# Changing a minibinder against enamine/imine deaminase

The target is enamine/imine deaminase from Variovorax sp. SRS16.

Target sequence: MKVERQNLSFQSPMHSNWGGSRAVKVGATIHVAGLMGVKDDGTLVSDVNLARQVDAVYANLKAALAEFGASLSNVVSETVFVTDIEQPYVMELVGRAYAQQPSAPARTICQVDKLLLPNAMIAVSCIATLEA

Starting binder sequence: SRAAKRERIAAKLREGLEAFLAQPPGEPSPLVEVPDEESDDPNGNNYVSLLFQPGRSREELERELAEAVEDVQ

Predicted complex (target, then binder):
Amino acid sequence: MKVERQNLSFQSPMHSNWGGSRAVKVGATIHVAGLMGVKDDGTLVSDVNLARQVDAVYANLKAALAEFGASLSNVVSETVFVTDIEQPYVMELVGRAYAQQPSAPARTICQVDKLLLPNAMIAVSCIATLEA
Amino acid sequence: SRAAKRERIAAKLREGLEAFLAQPPGEPSPLVEVPDEESDDPNGNNYVSLLFQPGRSREELERELAEAVEDVQ
């Protein structure tokens, strides 16, 4: 059985040079790359403000899911990468992400040494499904 | 409307700014967070939040507040 595949490209030319898709839908399953808190021009919304980066990450996630007709309510699995897991408010800012949804996805958060963009403090990747 | 939502969010962020500025100098910002009432909108925000950075002038803090409001979907 063959399943349709649709790709969503990164909007920034910098991201397109490293060969990944922003999101890929295969059948009803949507895979979203580790999104960072960037504006449309590919630059971070703030180099220093974790709250702004987190808000931008989830806005970018909603927008990517919307391209495939999905929303945060469709997310079933999520991995959060942060550069300082002990930074004040990181758990509150990340933990609330699905508070307005009927249920939360399976979630992992871990600390990494660095993310792709300088000064990026958070990235989020996820799997969503249109069947549930 | 988008303008009306931005105005409501800006008012709540400003309440947080004034509370931060009323603290003794050097104390960390409380987290100011505003849930987006239209979070079900696929093109809207989830939350709009701000941490005011210590050591900045009121003008610099007000500029970051304005930038956060301009990012409101």
């Amino acid at each position: 059985m063959k399943v349709e595949r649709q790709n969503l490209s990164f909007q920034s030319p910098m991201h397109s040079n490293w060969g990944g898709s922003r999101a890929v839908k295969v059948g009803a399953t949507i895979h979203v790359a580790g999104l960072m808190g960037v504006k449309d021009d590919g630059t971070l919304v703030s180099d220093v403000n974790l709250a702004r980066q987190v808000d931008a990450v989830y806005a970018n996630l909603k927008a990517a899911l919307a391209e495939f007709g999905a929303s945060l309510s469709n997310v079933v699995s999520e991995t959060v990468f942060v550069t300082d897991i002990e930074q004040p408010y990181v758990m509150e800012l990340v933990g609330r992400a699905y508070a307005q949804q009927p249920s939360a996805p399976a979630r992992t958060i871990c600390q990494v040494d660095k993310l792709l963009l300088p000064n990026a403090m958070i990235a989020v990747s996820c799997i969503a499904t249109l069947e549930a | 409307s988008r303008a009306a939502k931005r105005e409501r969010i800006a008012a709540k962020l400003r309440e947080g700014l004034e509370a931060f500025l009323a603290q003794p100098p050097g104390e960390p910002s409380p987290l100011v967070e505003v849930p987006d009432e239209e979070s079900d909108d696929p093109n809207g925000n989830n939350y709009v939040s701000l941490l005011f950075q210590p050591g900045r002038s009121r003008e610099e803090l007000e500029r970051e507040l304005a930038e956060a409001v301009e990012d409101v979907q």

All structures and binding effects described here are computed predictions, and none has been measured.

## Trial 1: N46A, L50Y, Q53L

With N46A, L50Y and Q53L, the complex is predicted to form far less readily than with the starting binder, our first reference. There, the binder's loop residue N46 hydrogen-bonds to target A97 and Q100, L50 on its second strand rests against target R52, and Q53 touches target V48. Alanine cannot make a side-chain hydrogen bond, and tyrosine may crowd R52, but the variant has no reliable placement in which to check either idea.

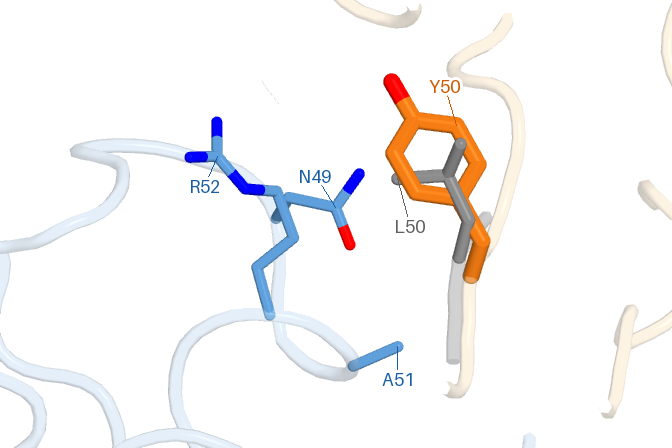
L50Y near target N49, A51 and R52, with the old side chain gray, the new one orange and target residues blue. Throughout, dashed lines are the polar contacts of just the one model drawn; the text counts only contacts that most of the models share.

## Trial 2: D41I, S49Y, D71E

Should the binder carry D41I, S49Y and D71E, its predicted affinity falls steeply. In the reference, the backbone of loop residue D41 bonds to target K62, and D71 on the second helix forms a salt bridge with target R52. Strand residue S49 hydrogen-bonds to target D55 and R96, a spot that may have no room for tyrosine. The new complex is too uncertain to confirm this.

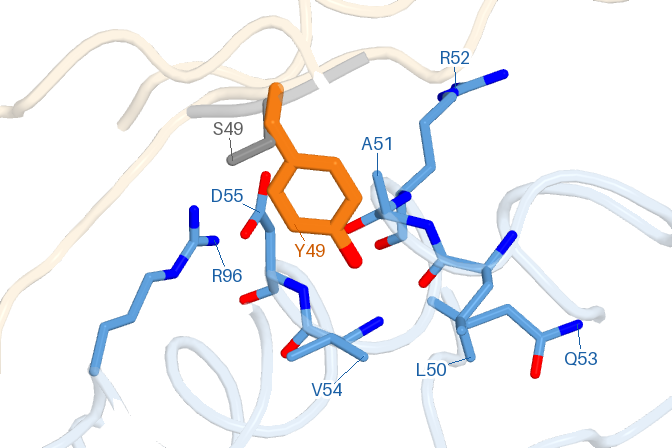
S49Y, overlaid on the earlier pose, near target D55 and R96.

## Trial 3: Y47L, L50K, D71F

Y47L, L50K and D71F render the binder much less potent at binding in the prediction, with no convincing docked arrangement. The reference lays Y47 against target R96, and both L50 and D71 against target R52. Adding a lysine beside that arginine while removing an acid plausibly turns attraction into repulsion.

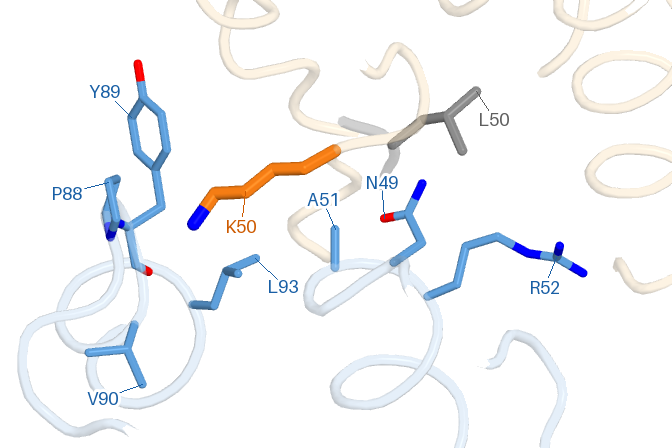
L50K, overlaid on the earlier pose, near target N49, A51 and R52.

## Trial 4: N45Q, N46F, L51H

The N45Q, N46F, L51H variant, set against the reference, is a far weaker predicted binder and cannot be placed reliably. Binder N45 and N46 had tied the loop to target K62, A97 and Q100. Binder L51 had bonded to target N49 through its backbone while nestling against target A51 and Y89. Phenylalanine lacks asparagine's polar groups, and histidine may suit that nonpolar patch poorly.

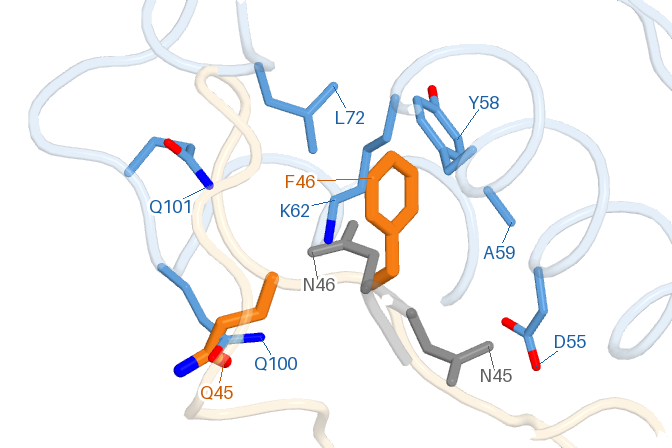
N46F and N45Q, overlaid on the earlier pose, near target K62, Q100 and Q101.

## Trial 5: P30V, S39D, R56S

Carrying P30V, S39D and R56S, the binder forms a much stronger predicted interaction, and this variant becomes the reference. The changed residues themselves explain little. V30, on the first strand, only grazes target Y89, as proline did. In the loops, D39 gives up serine's hydrogen bonds to target K62 and Q100, and S56 loses a faint touch on target V48.

Elsewhere, binder S29 gains a backbone hydrogen bond to target Y89, N46 bonds to target K62, and E64 settles against target V48. Meanwhile binder N45 lets go of target K62, L51 of target A51, and E64 of target N49. The benefit may come from this resettling, but no single change can be credited.

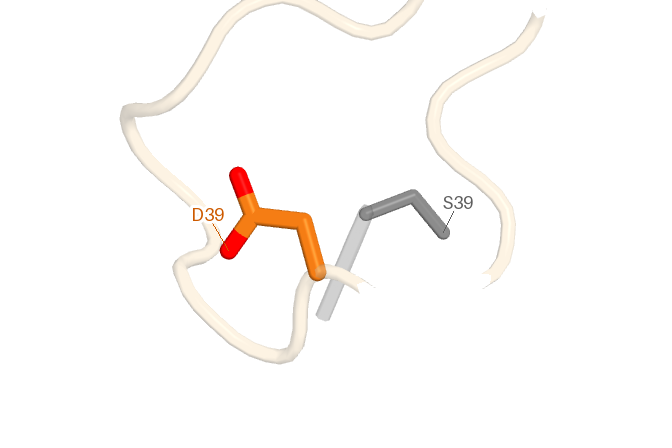
S39D, with the old binder overlaid on the new pose and no target residue near enough to draw.

## Trial 6: E33Y, A68E, D71E

The combination of E33Y, A68E and D71E is worth a look because it severely impairs predicted binding. On the reference's first strand, E33 forms a salt bridge with target R96, despite lying near the like-charged target E92. Tyrosine would remove both attraction and repulsion. Binder A68 and D71 face target R52, so glutamates seem sensible there, yet the variant finds no dependable position on the target.

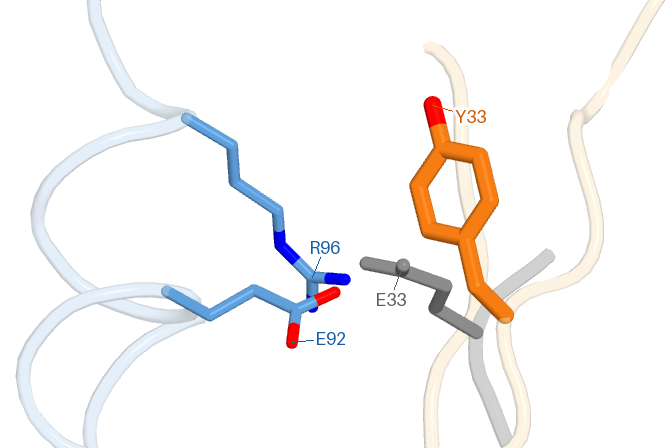
E33Y beside target E92 and R96.

## Trial 7: E33M, E64L, E67D

Upon introducing E33M, E64L and E67D, the modelled complex forms far less readily, and its geometry is unresolved. Methionine cannot keep binder E33's salt bridge to target R96. Leucine cannot reproduce helix residue E64's salt bridge to target R52 or its hydrogen bond to target S46. E67D shortens another partner of R52 while preserving its charge. The lost charges are plausible causes.

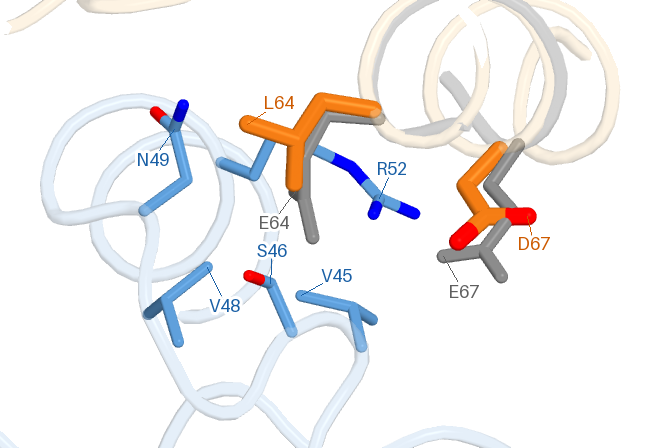
E64L and E67D, overlaid on the earlier pose, near target S46, V48 and R52.

## Trial 8: L31F, E33R, G44P

Should the binder take on L31F, E33R and G44P, its expected affinity drops sharply. Reference L31 fits against target Y89, E92 and L93, where a ring may be too bulky. E33R puts a positive charge by target R96, and proline restricts the loop where binder G44's backbone bonds to target K62. Without a trustworthy structure, all remain suspects.

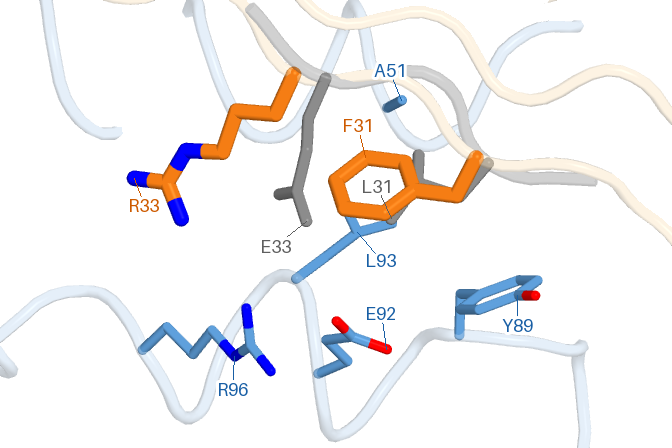
L31F and E33R near target Y89, E92, L93 and R96.

## Trial 9: V48L, L50F, A68I

V48L, L50F and A68I leave the binder far less potent in the model, with no clear binding mode. Binder V48 had only skimmed target D55, while L50 leaned on target R52 and A68 lightly touched it. Every replacement is larger and nonpolar, so crowding around these charged residues is a reasonable guess.

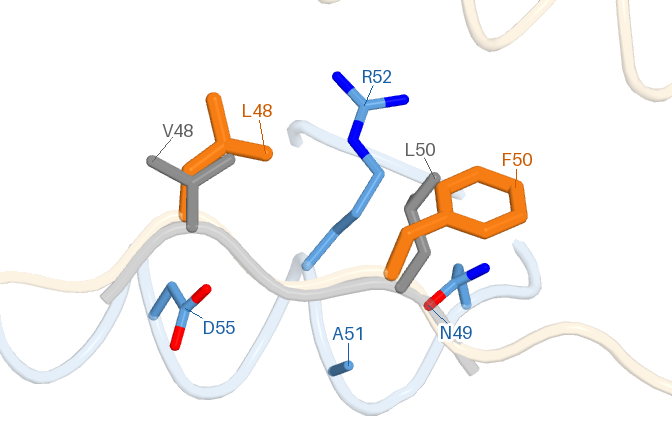
L50F and V48L near target R52 and D55.

## Trial 10: S29D, L51M, Q53M

Against the reference, the S29D, L51M, Q53M variant is a weaker predicted binder. Its D29 keeps the backbone bond to target Y89 and adds contact with target P88. M51 retains the backbone bond to target N49 but trades Y89 for target L50 and A51. M53 remains peripheral, and binder E64 slips off target V48. Losing leucine's fit against the Y89 ring may outweigh the new contacts.

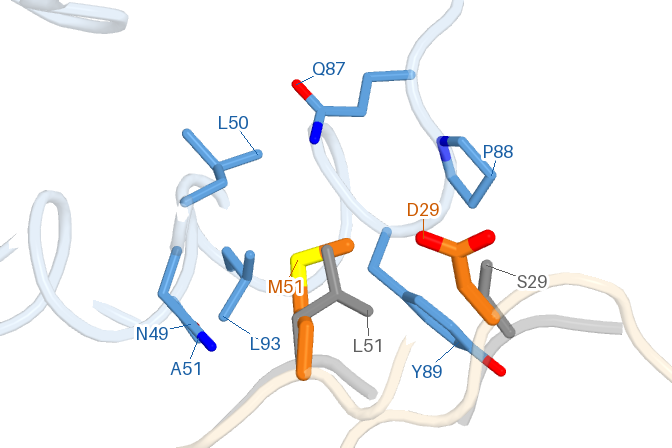
L51M and S29D near target L50, A51, P88 and Y89.

## Trial 11: S29F, L31W, E67Y

Bearing S29F, L31W and E67Y, the binder makes a much weaker predicted interaction and cannot be docked with confidence. Large rings replace binder S29 and L31, both of which meet target Y89, and E67 loses the charge that paired with target R52. As with L31F, the space beside target Y89 and L93 may not accommodate an aromatic side chain.

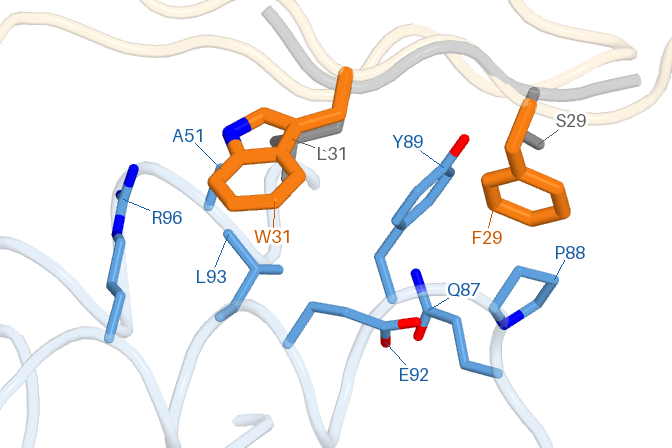
L31W and S29F near target P88, Y89, E92 and L93.

## Trial 12: P42A, L51P, Q53H

P42A, L51P and Q53H deserve a look because together they greatly impair computed binding. In the reference, P42 has no lasting target contact and Q53 only brushes target V48 and Q87, whereas L51 makes the backbone bond to target N49. Proline lacks an amide hydrogen and distorts strands, making L51P the natural suspect, though the variant's structure is too uncertain to tell.

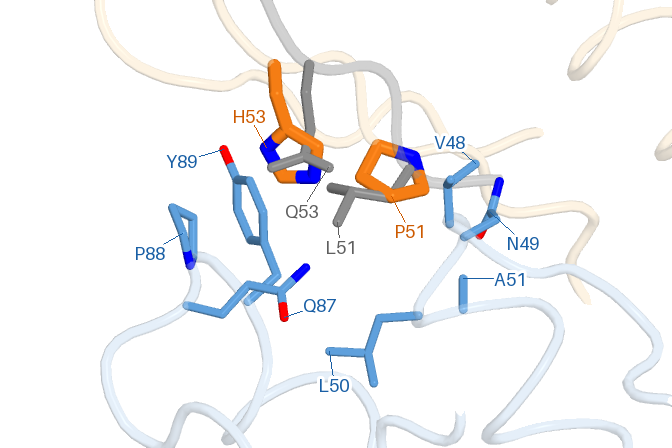
L51P and Q53H near target V48, N49 and Y89.

## Trial 13: V48A, L50I, E67D

With V48A, L50I and E67D, the complex is predicted to form more readily, and this variant becomes the reference. Binder A48 skims target D55 as valine did, and I50 preserves the contact with target R52. D67 loses its salt bridge and now only grazes R52. Elsewhere, binder P42 gains a backbone hydrogen bond to target Q101, while E64 leaves target V48.

Isoleucine favors strands and adds no bulk, which may help, but the contacts do not clearly explain the gain. E67D also appeared in trial 7, so that loss probably owed more to its companions.

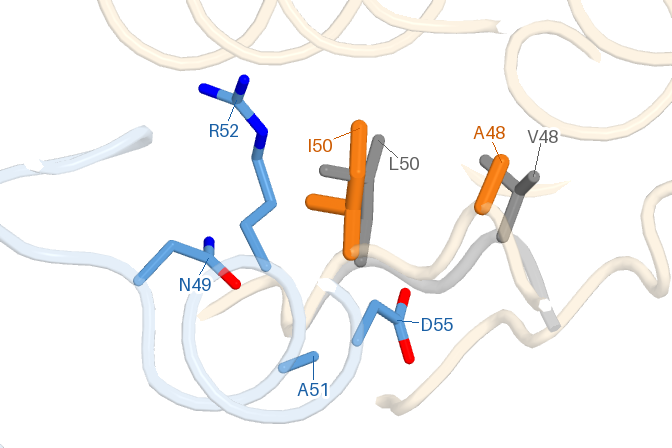
L50I and V48A near target R52 and D55.

## Trial 14: S29T, N45D, E64G

If the binder carries S29T, N45D and E64G, its modelled affinity falls a long way, and no credible complex emerges. Binder S29 and N45 bond to target Y89 and Q100 through their backbones, which the replacements could in principle preserve. Glycine, however, erases binder E64's links to target S46 and R52 and may loosen the helix.

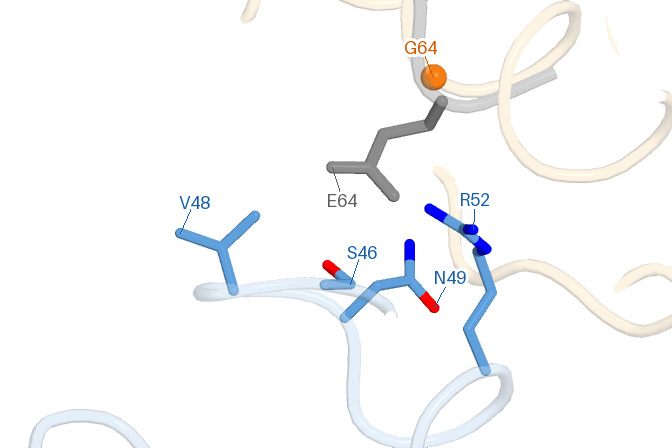
E64G near target S46, V48, N49 and R52.

## Trial 15: S29V, E33Y, L51E

S29V, E33Y and L51E make the binder a far less potent predicted partner, with its placement left in doubt. Valine adds branching where binder S29's backbone meets target Y89. Tyrosine again removes E33's salt bridge to target R96, and glutamate puts a charge where L51 covered the Y89 ring, probably at a cost in shedding water.

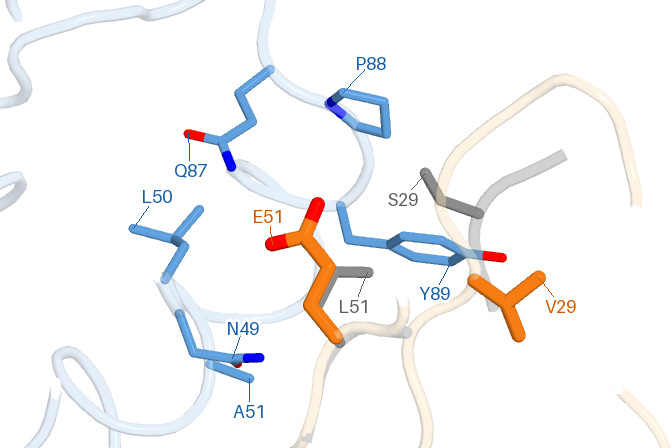
L51E and S29V, overlaid on the earlier pose, near target N49, P88 and Y89.

## Trial 16: E33R, N45H, D67Q

The E33R, N45H, D67Q variant binds far more weakly than the reference in the prediction. Binder R33 now forms a salt bridge with target E92 but lies against the like-charged target R96, reversing glutamate's situation. H45 loses the backbone bond to target Q100, while Q67 gains a hydrogen bond to target R52. Binder N46 also releases target K62, and Y47 leaves R96. The new bonds apparently cannot make up for disturbing the loop and the surroundings of R96.

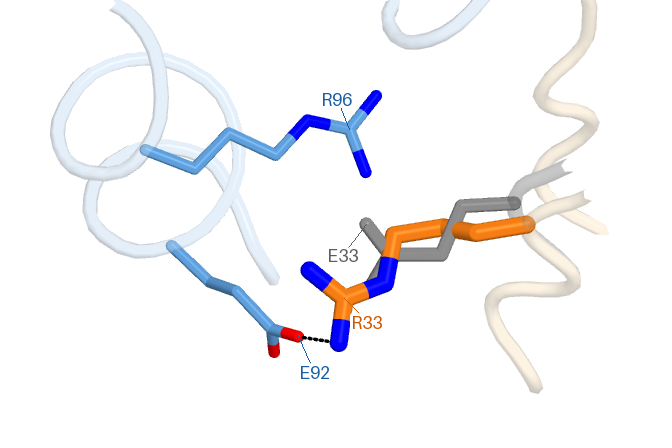
E33R beside target E92 and R96.

## Trial 17: P42K, S49K, E64Q

Carrying P42K, S49K and E64Q, the binder forms a far weaker computed interaction, of uncertain geometry. P42K alters the loop where its backbone bonds to target Q101, and E64Q neutralizes a partner of target R52. Lysine at 49 might pair with target D55, but it would also approach target R96 and, like tyrosine earlier, may be too large for serine's place.

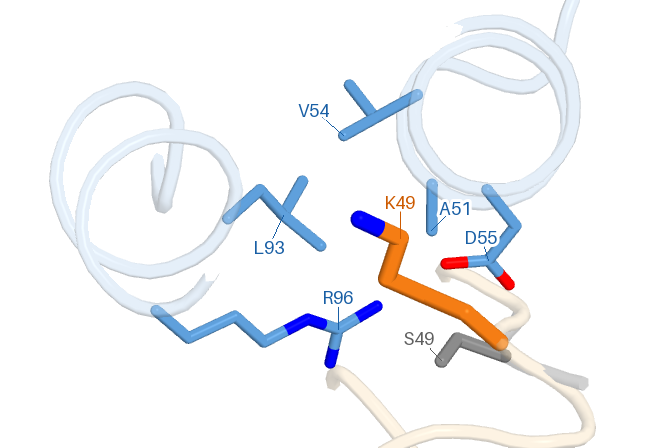
S49K, overlaid on the earlier pose, near target D55, L93 and R96.

## Trial 18: L31A, N46E, Q53M

L31A, N46E and Q53M merit a look because they sharply impair predicted binding. Binder A31 loses all of leucine's contact with target Y89, E92 and L93. E46 turns a hydrogen bond with target K62 into a salt bridge, and M53 reaches target P88. Binder P28 and V30 move against the target around Y89, but S29's backbone bond and E33's salt bridge to target R96 disappear. This suggests that leucine holds the first strand in position.

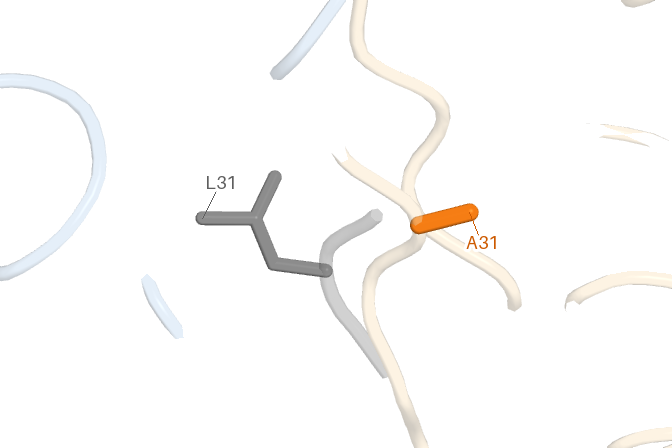
L31A, with the old binder overlaid on the new pose and no target residue near enough to draw.

## The resulting design and what the target favors

The best design is the trial 13 variant, which carries P30V, S39D, R56S, V48A, L50I and E67D. It is predicted to bind far better than the starting binder, with a confidently modelled interface.

Final sequence: SRAAKRERIAAKLREGLEAFLAQPPGEPSVLVEVPDEEDDDPNGNNYASILFQPGSSREELERELADAVEDVQ

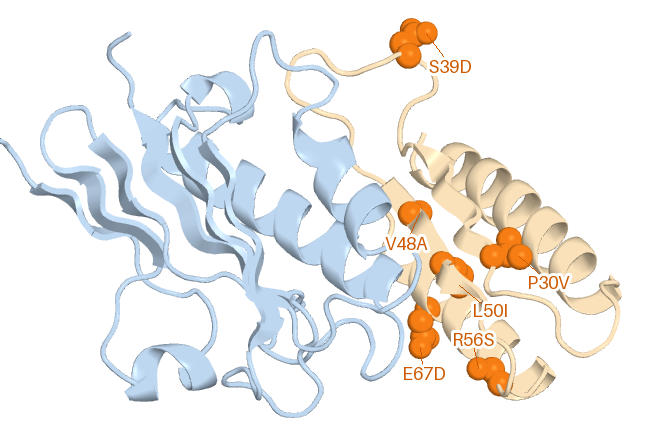
The whole final complex, with the target pale blue, the binder pale orange and side chains that differ from the start as orange spheres.

Because changes always came in groups, preferences at single positions are inferences. Around target Y89, the predictions favor leucines at binder positions 31 and 51, with a backbone hydrogen bond from 29. At target R96 they favor glutamate at 33 and tyrosine at 47, plus a small serine at 49 that also reaches target D55. Target R52 is best met by a medium aliphatic residue at 50, alanine at 68 and acids at 64 and 71, while the salt bridge from 67 appears dispensable. Binder P42, G44, N45 and N46 hold the loop against target K62, Q100 and Q101, largely through the backbone.

The predictions discourage aromatic rings at binder positions 31, 49 and 50, trimming 31 to alanine, proline or polar residues at 51, and removing the charge at 33 or 64. They favor preserving these anchors and making modest changes around them, since a new contact often comes at the price of an existing one.